# A minibinder against dihydrofolate reductase

The target was dihydrofolate reductase from Ascomycota.

Target sequence: MAGGKIPIVGIVACLQPEMGIGFRGGLPWRLPSEMKYFRQVTSLTKDPNKKNALIMGRKTWESIPPKFRPLPNRMNVIISRSFKDDFVHDKERSIVQSNSLANAIMNLESNFKEHLERIYVIGGGEVYSQIFSITDHWLITKINPLDKNATPAMDTFLDAKKLEEVFSEQDPAQLKEFLPPKVELPETDCDQRYSLEEKGYCFEFTLYNRK

Starting binder: QSELEELRRLLEENREKLGPENKKSYMADAAMELFAANGVDKEDAEDFIFHFFASGRDDEDKLLDAAVDFVRSFQ

This is the structural model for those sequences.
Amino acid sequence: MAGGKIPIVGIVACLQPEMGIGFRGGLPWRLPSEMKYFRQVTSLTKDPNKKNALIMGRKTWESIPPKFRPLPNRMNVIISRSFKDDFVHDKERSIVQSNSLANAIMNLESNFKEHLERIYVIGGGEVYSQIFSITDHWLITKINPLDKNATPAMDTFLDAKKLEEVFSEQDPAQLKEFLPPKVELPETDCDQRYSLEEKGYCFEFTLYNRK
Amino acid sequence: QSELEELRRLLEENREKLGPENKKSYMADAAMELFAANGVDKEDAEDFIFHFFASGRDDEDKLLDAAVDFVRSFQ
């Protein structure tokens, strides 16, 4: 039990300061370096004999063309209350379907503890609203427009107040130690933060741990 | 760069030949061809396609523009 729990990690990019995570079901930005970071973080592991799991909602899953799902080398976990069973594992395709987040996590812990390094939760907004009480860590890309007059509209938000009450932002060195070593981070700025500018935005990669 | 734009143009011209239910798959396959032609690793390319559609509002009509931008981010 102790030391054997699979860490549950929320991963999200959000617009500062209100932590906007979407508008009308989509994102106003397309940032190549942030997309590369997401791919490296969710696919790489410190233990070469383990993989990560990705939890997503059914709408997100169904938006992806069948040829491009499941993501390889990761267990793809699809959550929907419309599923009848609490846990169905298609071993050949490395897909799990579950009717609840709680059931999915419990079964992953029971059956896959030795094969999974981390459980990442990758969106959409309804899934994020469910996980705040169960996540151990958050990988948050903090985004600011370089031109404040070009600030995009948002209608979906991560609960910033709850995040700060329950989680603590870690030092950049702790982020680097948290990530598998092959995950690429930008050069640090003068404050030792992992930040860069791209396509009209400035963004920083950060780690939050549950207090 | 102009080679990427020409490839994009040719792929866009062919999409009109598909029924609506097949257009998403065609554009994704087209993006994969663009990535392969520009040396993008297959797994990185597949993850790009997944992330593009998983992010929501973006649709298949914008996929090739996003793919060109992604290739350029390595140059």
């Amino acid at each position: 039990m102790a030391g054997g729990k699979i860490p549950i990690v929320g991963i999200v990019a959000c617009l500062q300061p209100e932590m906007g995570i979407g508008f009308r079901g989509g994102l106003p930005w397309r940032l190549p370096s942030e997309m590369k970071y997401f791919r490296q973080v969710t696919s790489l592991t410190k233990d070469p004999n383990k993989k990560n799991a990705l939890i997503m909602g059914r709408k997100t899953w169904e938006s992806i063309p069948p040829k491009f799902r499941p993501l390889p080398n990761r267990m793809n976990v699809i959550i929907s209350r419309s599923f009848k069973d609490d846990f169905v594992h298609d071993k050949e395709r490395s897909i799990v379907q579950s009717n609840s987040l709680a059931n999915a996590i419990m079964n992953l812990e029971s059956n896959f503890k030795e094969h999974l390094e981390r459980i990442y939760v990758i969106g959409g907004g309804e899934v994020y609203s469910q996980i705040f009480s169960i996540t151990d860590h958050w990988l948050i890309t903090k985004i600011n427009p370089l031109d404040k007059n070009a600030t995009p509209a948002m209608d979906t938000f991560l609960d910033a107040k709850k995040l700060e009450e329950v989680f603590s932002e870690q030092d950049p060195a702790q982020l680097k130690e948290f990530l598998p070593p092959k995950v690429e981070l930008p050069e640090t700025d003068c404050d030792q933060r992992y930040s860069l500018e791209e396509k009209g935005y400035c963004f920083e990669f950060t780690l939050y741990n549950r207090k | 760069q102009s080679e990427l734009e020409e490839l994009r143009r040719l792929l866009e011209e062919n999409r009109e030949k598909l029924g609506p239910e097949n257009k998403k798959s065609y554009m994704a396959d087209a993006a994969m061809e663009l990535f392969a032609a520009n040396g993008v690793d297959k797994e990185d390319a597949e993850d790009f396609i997944f992330h593009f559609f998983a992010s929501g509002r973006d649709d298949e009509d914008k996929l090739l523009d996003a793919a060109v931008d992604f290739v350029r981010s390595f140059q």

All structures and binding outcomes described here were computed, and none was measured.

## Helices 3 and 4

The first candidate, F52M, looked like a step down in predicted binding. On binder helix 3, F52 had rested against target R30, whereas methionine reached target M35 instead, and binder A54 left target I64. A flat ring probably suited the arginine better than a flexible chain did. The starting design remained the reference, the best design so far and the base for the next candidate.

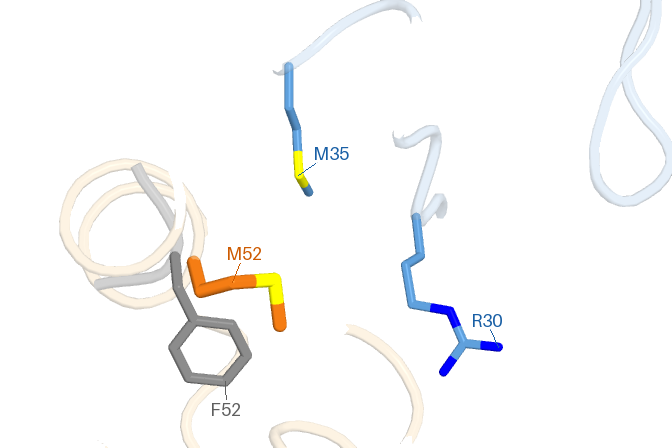
F52M beside target R30 and M35, with the old side chain gray, the new one orange and target residues blue. These views use one predicted model apiece and draw its polar contacts as dashes; the text follows the consensus of the predictions, so the two can differ.

For the E43Q variant, the interface was predicted to bind about as well as the reference. This helix 3 glutamate had only grazed target N73, while the neutral glutamine lay against target R39 and P72. Binder A54 again lost target I64, so the changes may have cancelled. The mutation was not kept.

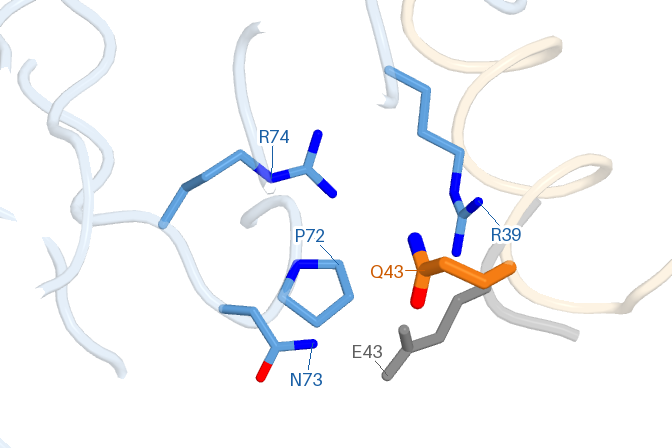
E43Q with target R39, P72, N73 and R74.

The F70I variant was expected to hold the target about as tightly as the reference. On helix 4, isoleucine preserved the contact with target P32 and added M35, while helix 3 gained contacts, including a hydrogen bond from H51 to target E34. A branched hydrophobic side chain apparently could replace the ring, but the extra contacts brought no advantage, and F70 stayed.

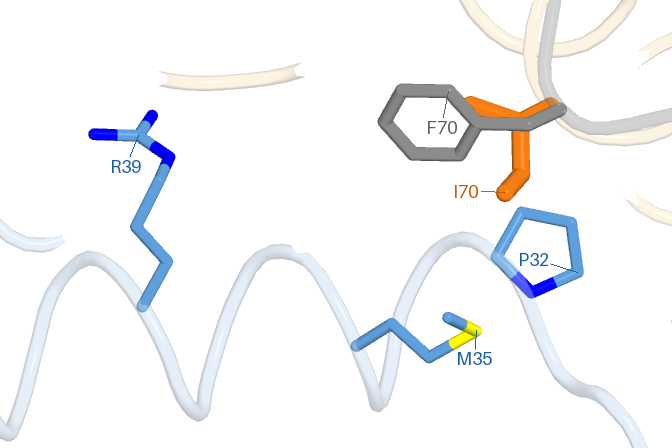
F70I with target P32, M35 and R39.

A66Q came out as an improvement in predicted binding and became the reference. The helix 4 alanine had sat against target R30, which glutamine only brushed. However, the binder shifted: its E43 and D47 formed salt bridges with target R39, and D47 gave up one with target R74. The benefit plausibly came from this repositioning more than from glutamine's own contact.

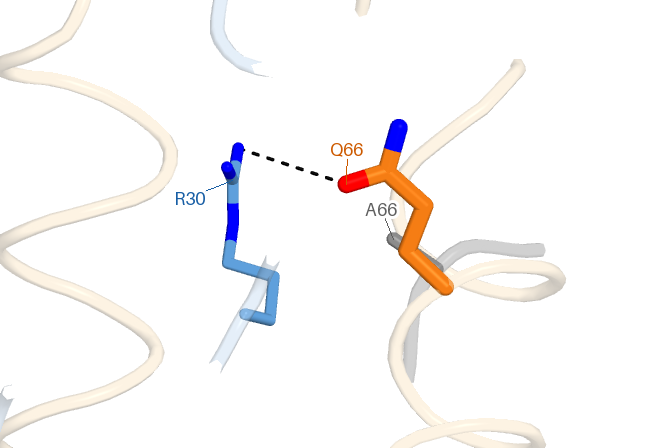
A66Q near target R30, with the old binder laid onto the new pose.

For E46R+D69S, modelled binding was far worse. On helix 3, arginine kept the glutamate's contact with target F68 and hydrogen-bonded to the backbone of target K67. On helix 4, serine hydrogen-bonded to target K199, which D69 had scarcely reached in the reference. Meanwhile, the salt bridge from binder D47 moved from target R39 back to R74. Removing two acids opposite a basic surface may have hurt, although neither mutation was tested alone.

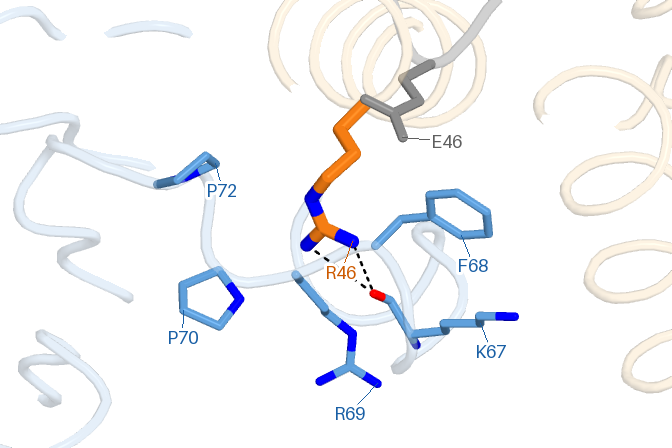
E46R with target K67, F68, R69, P70 and P72.

## Helix 3 and the residues that follow it

The H51N+F53T variant was predicted to bind far less tightly than the reference. Binder H51 had leaned on target M35 and F38, while F53 had covered target S63, I64 and P65 and made a backbone hydrogen bond to S63. With both rings replaced by smaller polar groups, the binder could not be placed reliably. Lost packing was a likely cause, but the two effects could not be separated.

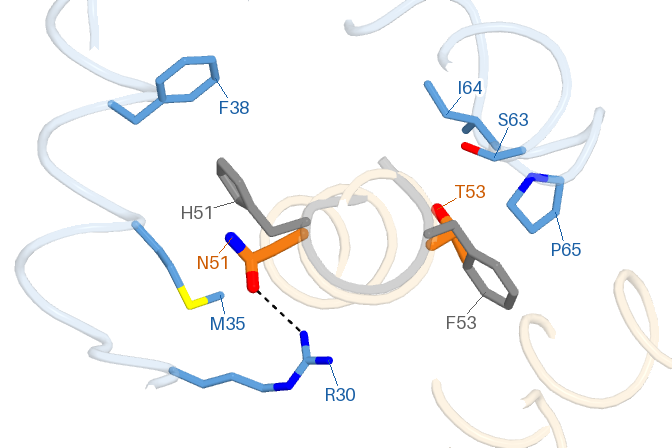
H51N+F53T with target R30, M35, F38, S63, I64 and P65.

R57S+K62L looked like a large gain in predicted binding, and both mutations were carried forward. In the binder's loop, R57 had shared a backbone hydrogen bond with target G25; serine made no lasting contact. Position 62 on helix 4 had none before or after. Elsewhere, binder S55 moved from target L27 to G26, and Q66 settled against target R30 and hydrogen-bonded to the L27 backbone. The pair may have acted indirectly, by reshaping the loop and its neighboring helix.

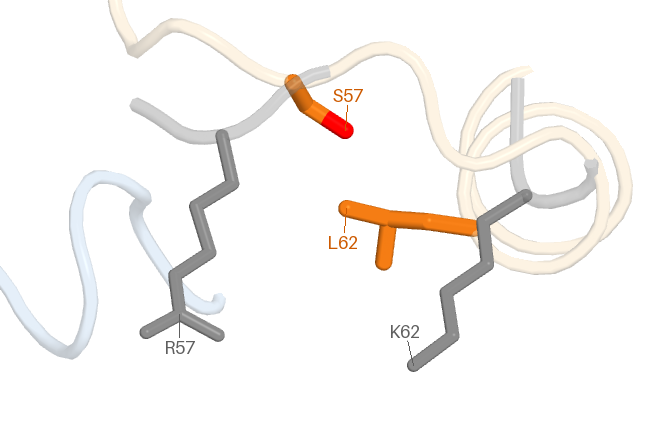
R57S+K62L, with the old binder laid onto the new pose and no target residue near enough to draw.

With D44Y, the interface was computed to bind better, making this the new reference. The helix 3 aspartate had formed a salt bridge with target R39, whereas tyrosine lay against target P32 and K36. Binder E43 and D47 already paired with R39, so another acid may have been worth less than a ring covering proline and the hydrocarbon part of lysine.

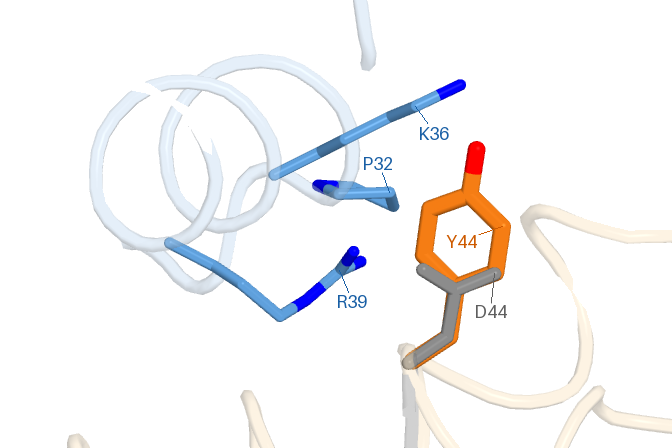
D44Y with target P32, K36 and R39.

## Opposite the target's arginines and prolines

The E43Q+Q66Y variant had much weaker predicted affinity than the reference. Binder position 43 exchanged its salt bridge with target R39 for a hydrogen bond. Tyrosine at 66 still touched target R30 but lacked glutamine's hydrogen bonds to R30 and the L27 backbone. E43Q alone had been neutral, which cast suspicion on Q66Y, but that comparison preceded the E43 salt bridge, so either mutation could have contributed.

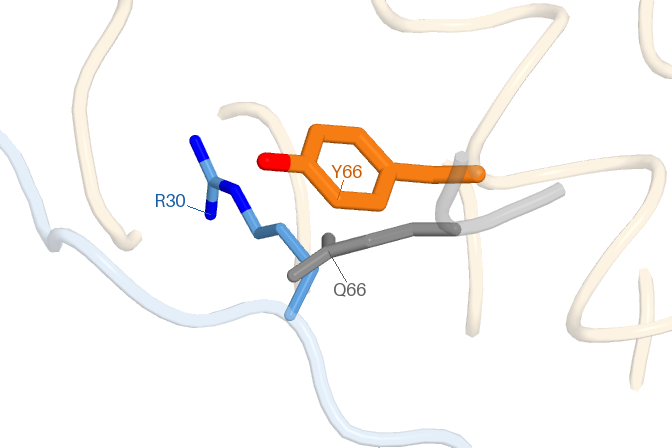
Q66Y near target R30, with the old binder laid onto the new pose.

F53I appeared to be a severe setback for predicted binding. The helix 3 phenylalanine had rested on target P65, and with isoleucine no dependable bound arrangement emerged. Aromatic faces often pair well with proline rings. Together with the earlier candidate containing threonine here, this suggested that the site needed the ring's shape as well as its hydrophobicity.

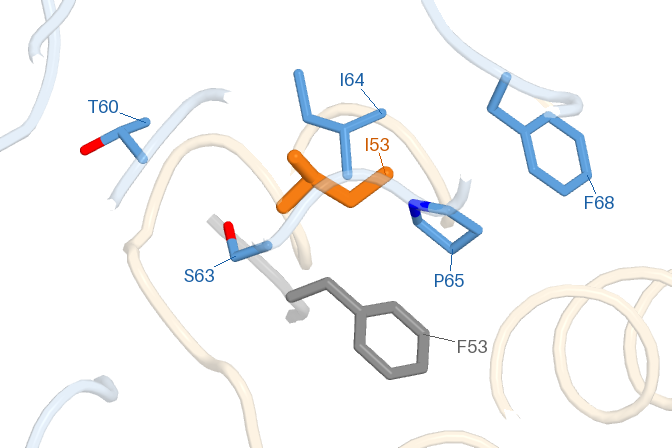
F53I with target T60, S63, I64, P65 and F68.

For F52H, the modelled interface bound far worse. Histidine stayed against target R30, as phenylalanine had, and even added a hydrogen bond to it. However, binder A28, Y44 and D47 lost their contacts with target P65, P32 and M35, respectively. Since methionine had also fallen short, position 52 seemed to favor a side chain that was both aromatic and nonpolar.

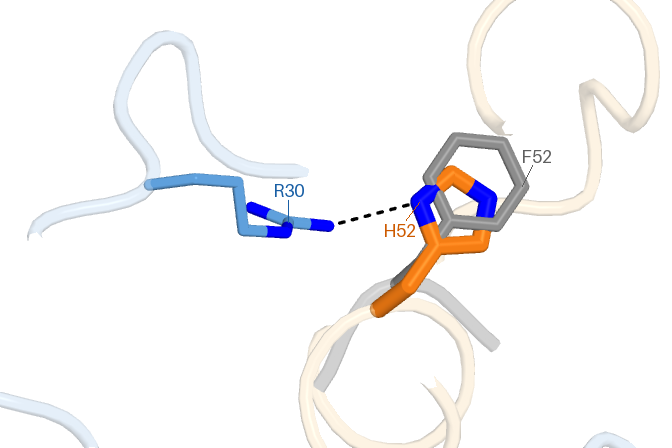
F52H beside target R30.

The Y44H variant was predicted to bind about as tightly as the reference. The smaller ring only skimmed target P32, K36 and R39, where tyrosine had sat against the first two, and binder S73 lost its packing with target K199. These thinner contacts did not explain the unchanged outcome. Y44 was retained.

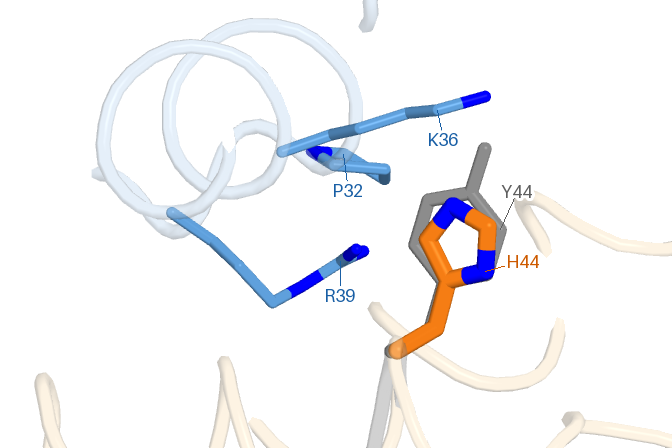
Y44H with target P32, K36 and R39.

S73L registered as a large loss in computed binding. The helix 4 serine had touched target P32 and K199 and hydrogen-bonded to the lysine. Leucine kept P32 but met target K36 instead of K199, while binder Y44 left P32 for target R39 and Q40. The bulkier side chain may have crowded the tyrosine, besides sacrificing a hydrogen bond.

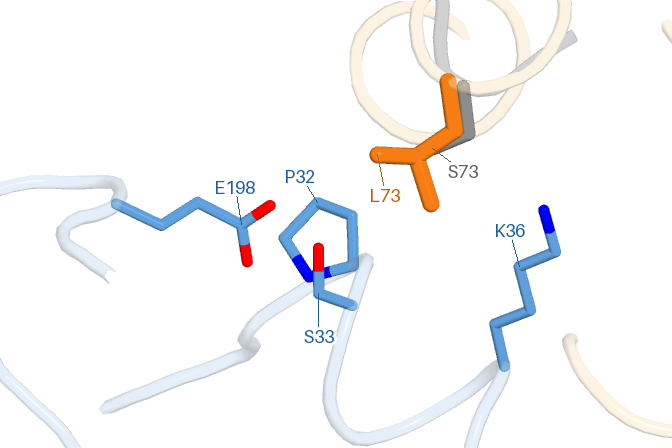
S73L with target P32, S33, K36 and E198, the old binder laid onto the new pose.

## Helix 2 and the binder's loop

For A28S+E43D, the interface was expected to bind far worse. On helix 2, alanine had touched target P65 and F68, while serine kept only F68. The shorter acid at 43 preserved the salt bridge to target R39, but binder Y44 and D47 lost target P32 and M35. A hydroxyl on a nonpolar patch, the acid's reduced reach, or both could have been responsible.

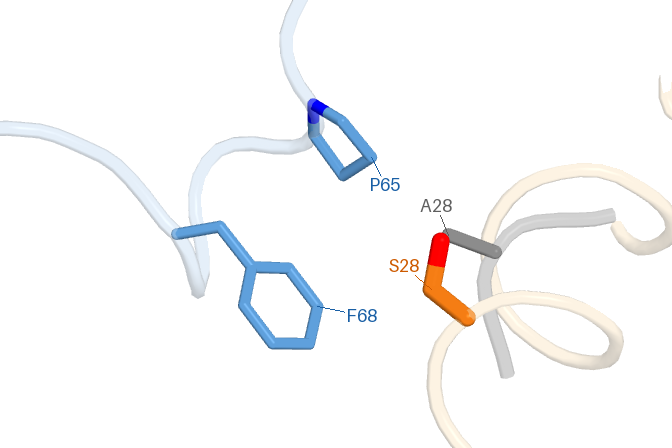
A28S with target P65 and F68.

The G56V variant was modelled as binding much less tightly than the reference. This loop glycine had only glancing contact with target G25 and S63, and valine merely brushed G25, so the direct contacts explained little. Glycine permits backbone angles that valine resists, and a strained loop might have accounted for binder Y44 and D47 again leaving target P32 and M35.

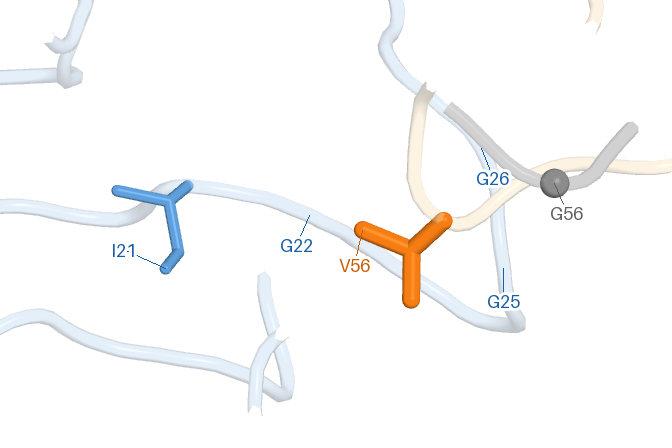
G56V with target I21, G22, G25 and G26, the old binder laid onto the new pose.

## Around target R30 and P32

Q66E looked like a steep drop in predicted binding. Glutamate remained against target R30 but lost the hydrogen bonds to R30 and the L27 backbone, and binder Y44 slipped off target P32. An acid beside arginine might seem attractive, yet a carboxylate cannot donate a hydrogen bond to a backbone carbonyl as an amide can. That difference probably mattered here.

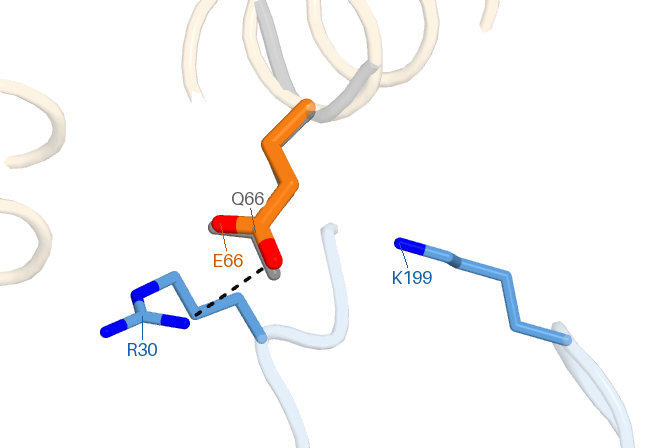
Q66E with target R30 and K199, the old binder laid onto the new pose.

For Y44K+F48Q, computed binding was far worse. On helix 3, Y44 had covered target P32 and K36, and F48 had lain against target R30. The variant had no trustworthy placement from which to read new contacts. It removed two rings and brought a positive charge toward target K36 and R39, and either change could have been costly.

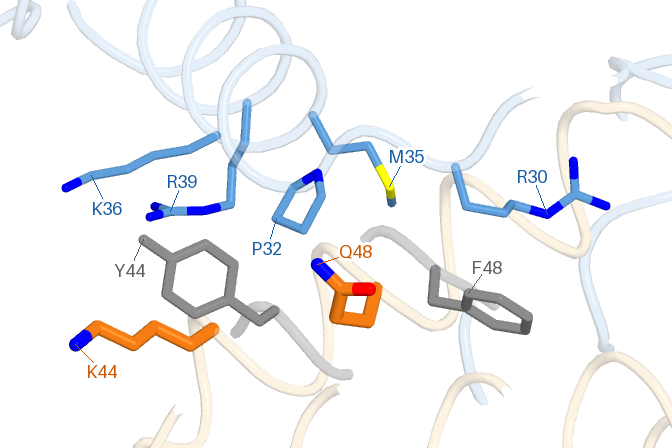
Y44K+F48Q with target R30, P32, M35, K36 and R39.

## The whole interface

The best design carried D44Y+R57S+K62L+A66Q. It was predicted to bind far better than the starting binder, with a confidently modelled interface.

Final binder: QSELEELRRLLEENREKLGPENKKSYMADAAMELFAANGVDKEYAEDFIFHFFASGSDDEDLLLDQAVDFVRSFQ

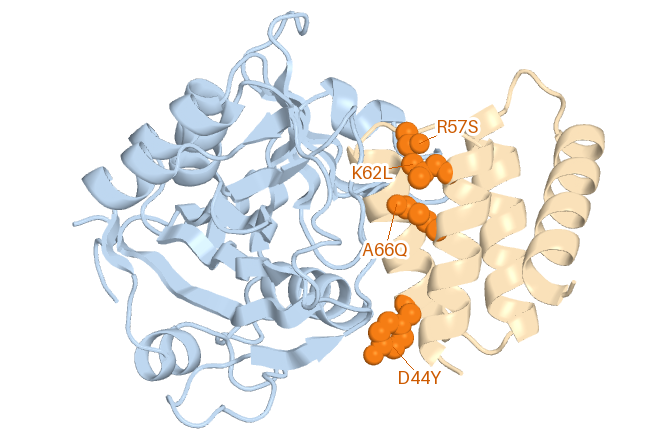
The final complex, with the target pale blue, the binder pale orange and side chains that differ from the start as orange spheres.

The predictions favored an aromatic face on binder helix 3. F48 and F52 lay against target R30, F50 against target F38, I64 and L71, H51 against target M35 and F38, and F53 against target P65. Single mutations supported phenylalanine at 52 and 53 most directly. Alongside them, nonpolar binder residues A28, M32 and I49 covered target F68. Binder position 44 did better with tyrosine than aspartate and tolerated histidine, while position 70 accepted isoleucine in the starting design.

Around this core, the favored design met the target's basic residues with acids: binder E43 and D47 at target R39, D29 at target K67, and D69 at target K199. The predictions also preferred neutral hydrogen-bonding groups at two binder sites, glutamine at 66 for target R30 and the L27 backbone, and serine at 73 for target K199. With little or no direct contact, binder G56 and the S57 and L62 pair were favored too.

The predictions argued against replacing the central rings, adding bulk at binder positions 56 or 73, putting an acid at 66, or combining E46R+D69S or A28S+E43D. A new hydrogen bond alone was a poor guide, since several candidates gained one while their predicted binding fell sharply.